Side-chain substitutions in a nanobody modelled against a Frankiaceae helicase

The starting design is a 115-residue nanobody that sits across a helix and a loop of its target, a helicase from Frankiaceae (possibly one domain of it).

Target sequence: MNNEPQIAAADRARRRERLEHSVQQLSDAQVQADEDEFRLGLAALREFSHNHGHTRVPDGQLDPSGFPLATWVAGQRVAHLEDRLPPARRSALERIPGWQWEPATQR

Starting nanobody: QVQLVESGGGLVQAGGSLRLSCAASGFTLPILQMAWYRQAPGKEREWVAAIFAGRVGPKYADSVKGRFTISRDNAKNTVYLQMNSLKPEDTAVYYCYVFTDEKYWGQGTQVTVSA

Structure prediction before any mutation:
Amino acid sequence: MNNEPQIAAADRARRRERLEHSVQQLSDAQVQADEDEFRLGLAALREFSHNHGHTRVPDGQLDPSGFPLATWVAGQRVAHLEDRLPPARRSALERIPGWQWEPATQR
Amino acid sequence: QVQLVESGGGLVQAGGSLRLSCAASGFTLPILQMAWYRQAPGKEREWVAAIFAGRVGPKYADSVKGRFTISRDNAKNTVYLQMNSLKPEDTAVYYCYVFTDEKYWGQGTQVTVSA
Repeated sequence: MNNEPQIAAADRARRRERLEHSVQQLSDAQVQADEDEFRLGLAALREFSHNHGHTRVPDGQLDPSGFPLATWVAGQRVAHLEDRLPPARRSALERIPGWQWEPATQR
Repeated sequence: QVQLVESGGGLVQAGGSLRLSCAASGFTLPILQMAWYRQAPGKEREWVAAIFAGRVGPKYADSVKGRFTISRDNAKNTVYLQMNSLKPEDTAVYYCYVFTDEKYWGQGTQVTVSA
């Protein structure tokens, strides 16, 4: 019998557990800096959505203020796919008008 | 009360250097981004360089990469722009920018680069 579904579930559980341990061991300053970066990315994405009507940020594009929005958005989508995105961050992104976890029909 | 105090502008010959400073005070929310913009006569304000909260390193407009360096002194809540190898096309009013959940602008400092 192939254990692929059980192995996949265990892998997700181990990744989640490691994430929780890493957050517990980070200094308060590092935790705050990570939260501040997320708020900045979310603000930039909100402005992009408002101006363009969608969230398909062109590859390599910077926000008008120089924030690397395309890279940051891609990172959020990857974290979600790998079950590493905290629920509060998932919810915040889902509230952005036009947000899609899989915006491209391809690959 | 929020204040952004810019300094360091002036007149310099092409090839020269200037260092701009912007001291930020009175902010009650975390500062997420500090940046420099510039506006030449008859042109739109353009982004020059930024420094961000978190692990994103400093970023620069293509026109200034390798010549300008942005840095921050967290203890003084001050951002700097070291401008080297200045060119006449760098002539502009340079504005300090701070983002929290709102955008804040300084009054600007003039940089003039003579041929």

Numbering is sequential along each chain, and residues belong to the nanobody unless labelled as the target's. Leu32, Gln33, Phe52 and Phe99, from all three CDR loops, surround target Leu40 on the helix. Framework Trp47 meets the loop at target Ser65 and Gly66, and Lys103 pairs with target Glu47. All structures and effects on binding are computed, not measured. Each mutant is built from and compared with the incumbent, the best design so far.

The first mutant changes Gln33 to Val, Ala53 to Asn and Lys59 to Thr. Gln33 contacts target Leu40 and hydrogen-bonds to the target Ser65 backbone, while Ala53 and Lys59 meet target Asp36 and Pro68, respectively. This variant is predicted to bind more weakly than the incumbent. It has no reliable pose. Valine cannot form a side-chain hydrogen bond, which may contribute.

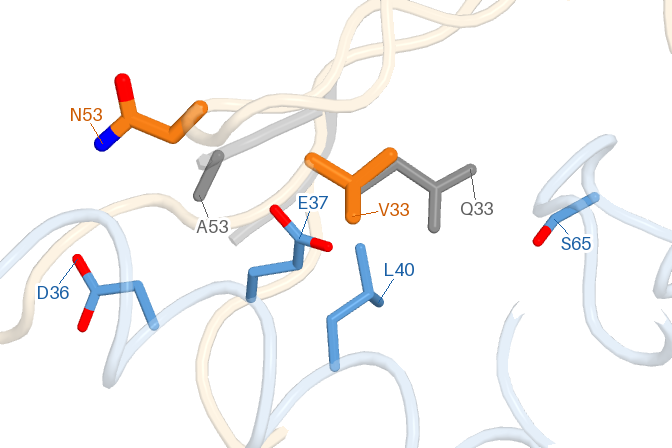
Ala53 to Asn and Gln33 to Val, overlaid on the incumbent's pose near target Asp36, Leu40 and Ser65, with old side chains gray, new ones orange and target residues blue. Only one of the repeated predictions is pictured each time, with dashes for its possible hydrogen bonds; the description keeps to bonds found in a majority of the models.

The next changes Phe52 to Trp, Arg55 to Leu and Val56 to Ala. Phe52 lies against target Leu40, Gly66 and Phe67, the Arg55 backbone bonds to target Glu37, and Val56 touches target Glu37 and Pro68. After these substitutions, a large loss in affinity is predicted. The placement is uncertain, and tryptophan may be too bulky between helix and loop.

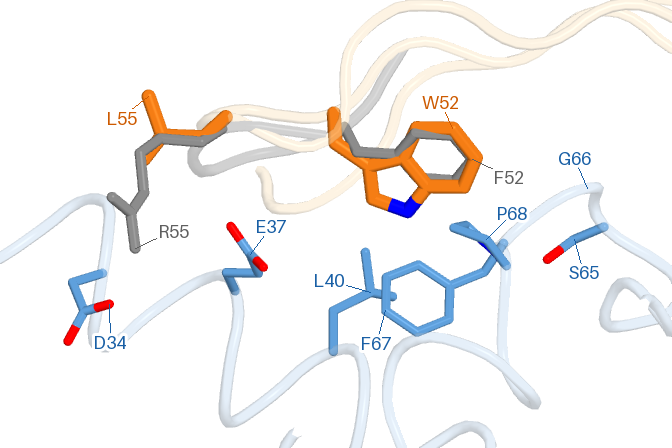
Phe52 to Trp and Arg55 to Leu, overlaid on the incumbent's pose near target Glu37, Leu40 and Phe67.

Leu32 to Trp accompanies Phe52 to Ile and Gly54 to Leu. Leu32 rests against target Asp36, Arg39 and Leu40, Phe52 spans helix and loop, and Gly54 grazes target Ala33 and Glu37. Against the target, the computed result is a large loss in affinity. No dependable pose emerges, perhaps because added bulk at 32 and 54 crowds the helix.

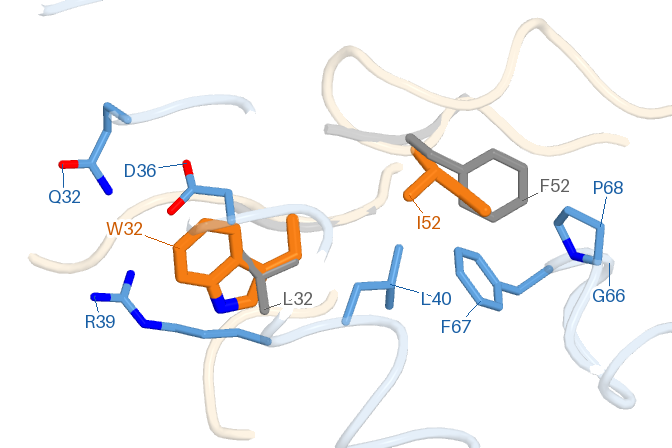
Leu32 to Trp and Phe52 to Ile, overlaid on the incumbent's pose near target Asp36, Arg39, Leu40 and Phe67.

Another mutant combines Pro30 to Lys, Gln33 to Asn and Arg55 to Gln. Pro30 brushes target Asp36 and Arg39, while Gln33 and Arg55 bond to target Ser65 and Glu37, respectively. The binder bearing these changes falls far below the incumbent in predicted binding. Its position is unresolved. Asparagine keeps the amide at 33 but may lack the necessary reach.

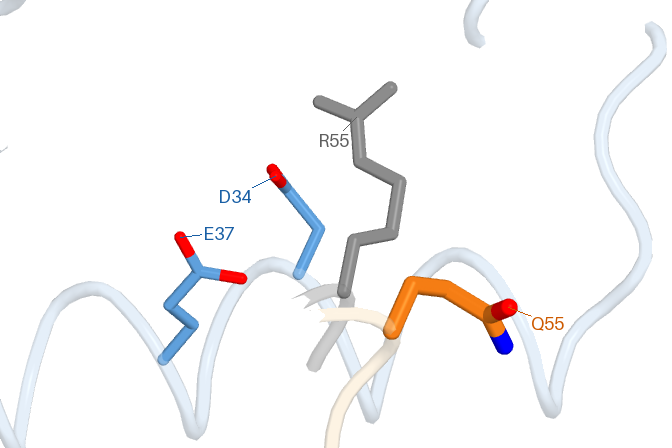
Arg55 to Gln, overlaid on the incumbent's pose near target Asp34 and Glu37.

Phe52 to Asn, Val56 to Ser and Lys103 to Arg alter the contacts around target Leu40 and Phe67, target Glu37 and Pro68, and target Glu47, respectively. This variant is predicted to bind more strongly, and it becomes the incumbent. Asn52 still meets target Leu40 and Phe67 and adds a hydrogen bond to the target Gly66 backbone. Ser56 only skims target Glu37, and Arg103 preserves the salt bridge. Arg55 now pairs with target Asp34. An amide that satisfies exposed loop backbone is a plausible source of the gain, although no mutant isolates it.

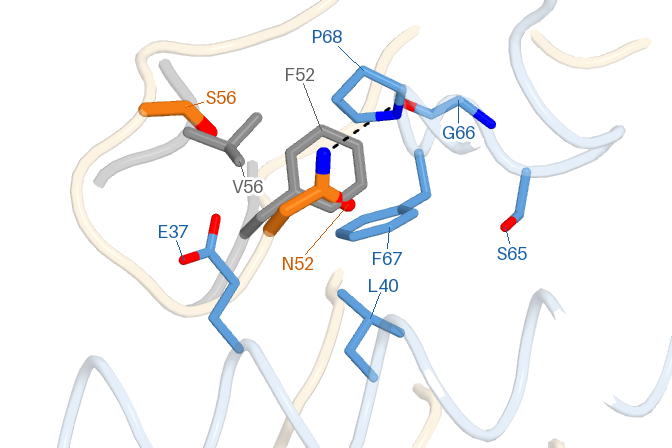
Phe52 to Asn and Val56 to Ser beside target Glu37, Leu40, Gly66 and Phe67.

Gln33 to Leu is next, with Ala50 to Ser and Arg103 to His. Gln33 hydrogen-bonds to target Ser65, Ala50 lightly touches that serine, and Arg103 pairs with target Glu47. A large loss in affinity is expected after these substitutions. The model cannot place the binder reliably. Leucine has no polar tip and histidine is mostly uncharged, so two polar anchors are probably compromised.

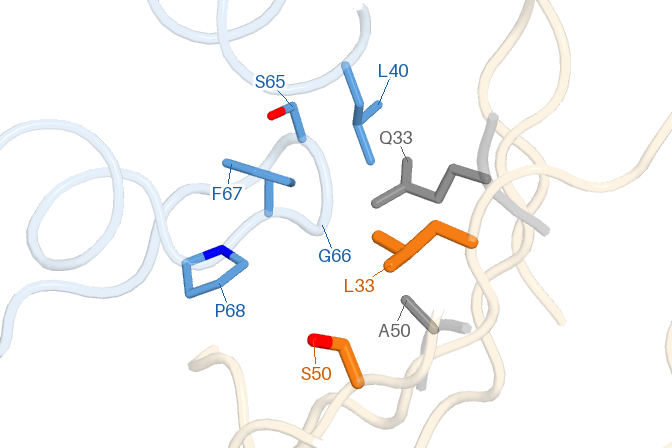
Gln33 to Leu and Ala50 to Ser beside target Leu40, Ser65 and Gly66.

Asn52 to Gly, Ala53 to Tyr and Arg55 to Asn replace the residues meeting target Gly66, Asp36 and Asp34, respectively. The computed outcome is a large drop in affinity, with no trustworthy pose. The amide at 52 and the charge at 55 are gone, and tyrosine may not fit where alanine lay against the helix.

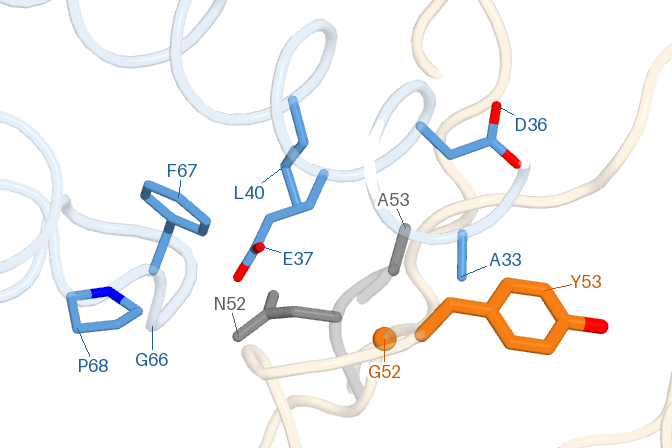
Ala53 to Tyr and Asn52 to Gly, overlaid on the incumbent's pose near target Asp36, Leu40 and Gly66.

Leu32 to Ile, Asn52 to Ser and Gly54 to Ser affect two neighbours of target Leu40, at 32 and 52, and a glancing contact with target Ala33 and Glu37. This binder is predicted to underperform the incumbent by a wide margin. Its pose is uncertain. Although the substitutions are conservative, isoleucine branches closer to the backbone, and serine may be too short to reach target Gly66 from position 52.

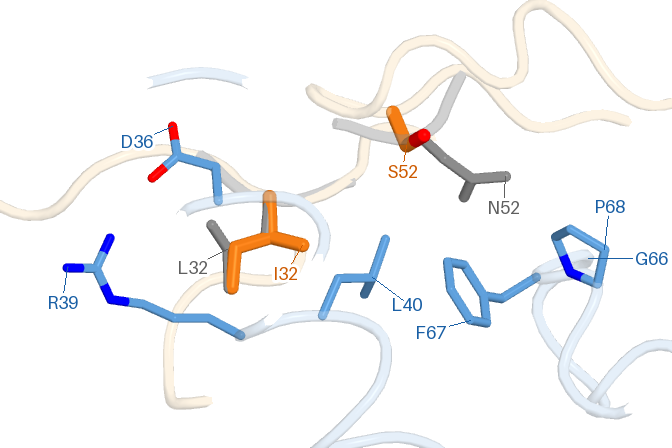
Leu32 to Ile and Asn52 to Ser, overlaid on the incumbent's pose near target Arg39, Leu40 and Gly66.

The following mutant carries Gln33 to His, Ala50 to Lys and Ala53 to Ser. Gln33 and Ala50 face target Ser65, and Ala53 faces target Asp36. The variant is expected to bind much more weakly than the incumbent. No convincing placement is found. Histidine may not reproduce glutamine's bonding geometry, and lysine may crowd the loop.

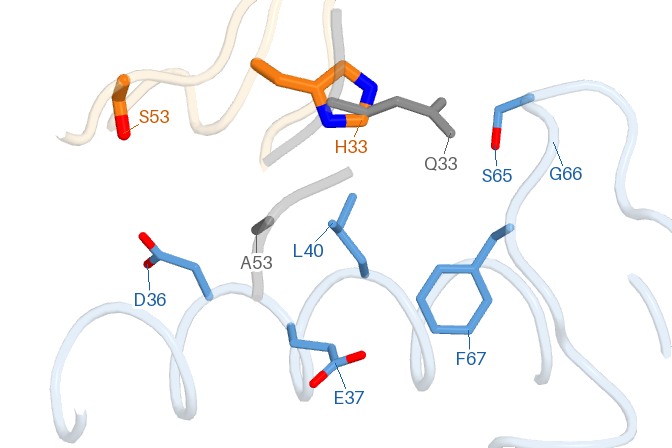
Gln33 to His and Ala53 to Ser beside target Asp36, Leu40 and Ser65.

Leu29 to Ser and Pro58 to Thr replace residues with no persistent target contact, while Arg103 to Lys restores the original partner of target Glu47. After these substitutions a gain in affinity is predicted, and all three are carried forward. Ser29 and Thr58 still make no steady contact, and Lys103 keeps the salt bridge. Ser56 gains backbone and side-chain hydrogen bonds to target Glu37 and a contact with target Phe67, while Arg55 gives up target Asp34. Removing the proline may let CDR2 settle differently, but this is an inference.

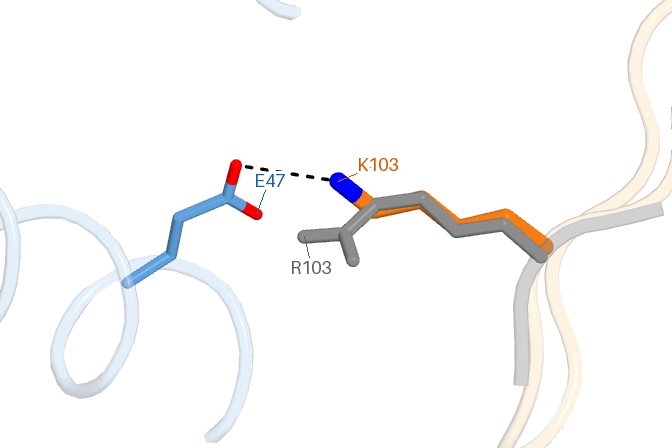
Arg103 to Lys beside target Glu47.

Arg55 to Gly, Ser56 to Thr and Phe99 to Tyr alter both residues bonded to target Glu37 and the ring lying on target Leu40 and Ala43. The modelled result is a large loss in affinity, without a reliable pose. Glycine may loosen CDR2, and tyrosine's hydroxyl may suit the nonpolar patch poorly.

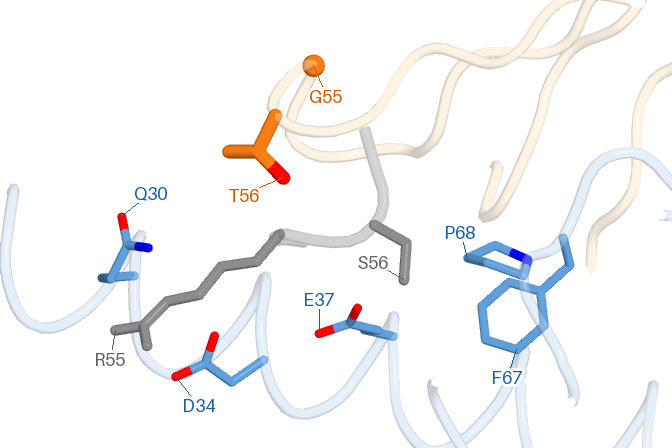
Ser56 to Thr and Arg55 to Gly, overlaid on the incumbent's pose near target Glu37, Phe67 and Pro68.

Asn52 to Phe, Ser56 to Leu and Phe99 to Leu change the partners of target Gly66, Glu37 and Ala43, respectively. The binder bearing them is expected to do far worse than the incumbent. Phe52 regains its original contacts but lacks the hydrogen bond. Leu56 touches target Phe67 and Pro68 without bonding to target Glu37, and Leu99 scarcely reaches the helix. Gln33 also loses target Leu40 and the Ser65 backbone, and Lys59 loses target Pro68. Nonpolar contact apparently does not make up for these losses.

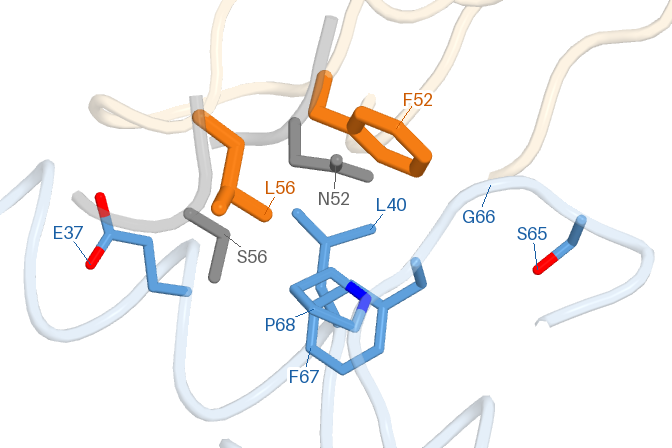
Asn52 to Phe and Ser56 to Leu beside target Glu37, Gly66, Phe67 and Pro68.

Leu32 to Val, Gln33 to Glu and Ala50 to Tyr involve two residues resting on target Leu40 and an alanine grazing target Gly66. This variant is predicted to show much weaker binding. Its pose is undetermined. Valine shortens the reach to the helix, and glutamate cannot donate a hydrogen bond and brings negative charge to an acidic surface, any of which may contribute.

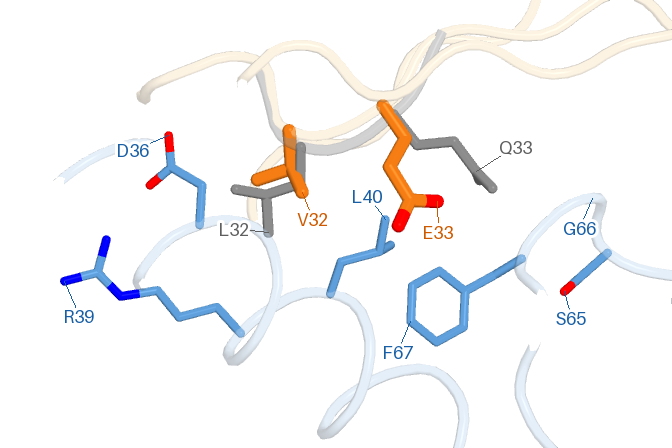
Gln33 to Glu and Leu32 to Val, overlaid on the incumbent's pose near target Asp36, Leu40 and Ser65.

Ala50 to His and Asn52 to Leu replace residues facing target Gly66, and Gly54 to Pro replaces one near target Ala33 and Glu37. A large loss in affinity is predicted to follow, and no placement is dependable. Leucine resembles asparagine in size but cannot make its hydrogen bond, while proline may distort the CDR2 turn.

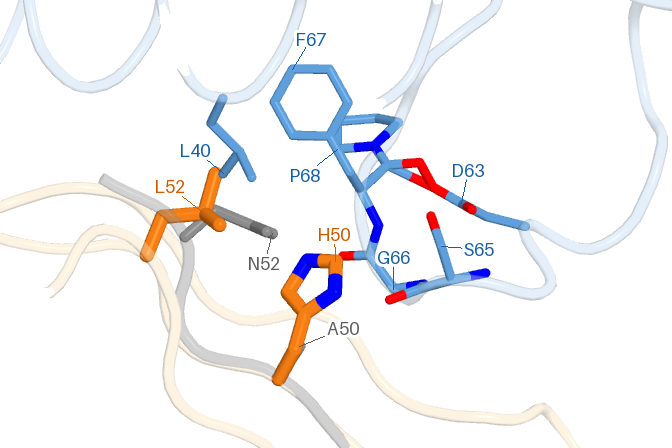
Asn52 to Leu and Ala50 to His, overlaid on the incumbent's pose near target Leu40, Ser65 and Gly66.

Ala50 to Ser, Ser56 to Gly and Lys59 to Arg modify the light touch on target Gly66, the bonds to target Glu37 and a contact with target Pro68, respectively. The computed outcome is a loss in affinity. Ser50 gains a hydrogen bond to the target Ser65 backbone, and Arg59 lies against target Gly66 and Pro68, but Gly56 only brushes target Glu37 and Pro68. The interactions lost at 56 probably outweigh the additions.

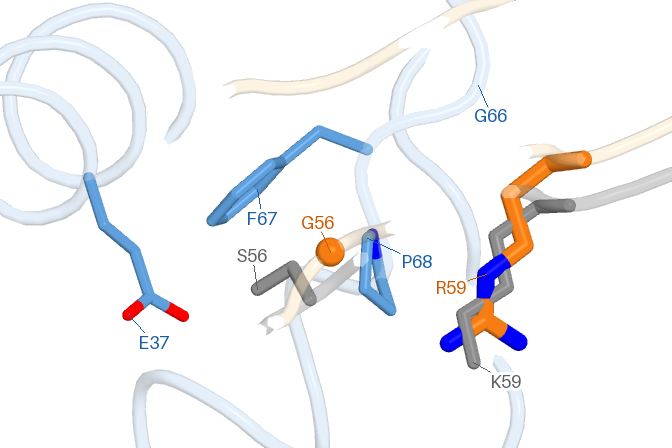
Ser56 to Gly and Lys59 to Arg beside target Glu37, Gly66 and Pro68.

Pro30 to Arg, Leu32 to Val and Ser56 to Arg replace two residues touching target Asp36 and the serine bonded to target Glu37. This binder is predicted to fall far short of the incumbent, and its pose is uncertain. Added positive charge does not appear sufficient on this acidic helix, and arginine may be too large at 56.

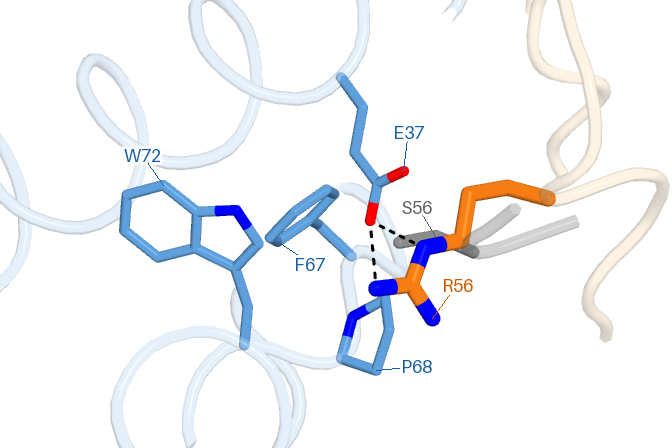
Ser56 to Arg beside target Glu37, Phe67 and Pro68.

The best design overall is the tenth mutant, which differs from the start by Leu29 to Ser, Phe52 to Asn, Val56 to Ser and Pro58 to Thr. Its interface is modelled with confidence, and its predicted binding is far better than that of the starting design.

Final nanobody: QVQLVESGGGLVQAGGSLRLSCAASGFTSPILQMAWYRQAPGKEREWVAAINAGRSGTKYADSVKGRFTISRDNAKNTVYLQMNSLKPEDTAVYYCYVFTDEKYWGQGTQVTVSA

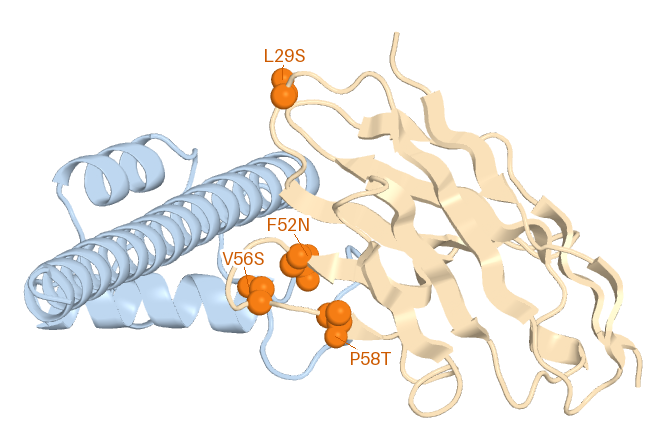
The final complex, with the target pale blue, the nanobody pale orange and side chains that differ from the start as orange spheres.

The predictions favor nonpolar cover for target Leu40, from Leu32 and Phe99, flanked by well-placed polar groups. These are Gln33 for the target Ser65 backbone, Asn52 for the target Gly66 backbone, and Ser56 with the Arg55 backbone for target Glu37. A positive residue at 103 pairs with target Glu47, while Trp47 and Lys59 rest on the target loop. Small residues at 50, 53 and 54 appear to suit the close approach. The predictions disfavor bulk at those positions, replacing Leu32, Gln33 or Phe99, and exchanging the hydrogen-bonding side chains at 52 and 56 for nonpolar ones. Because substitutions always came in groups, each single-position preference remains an inference.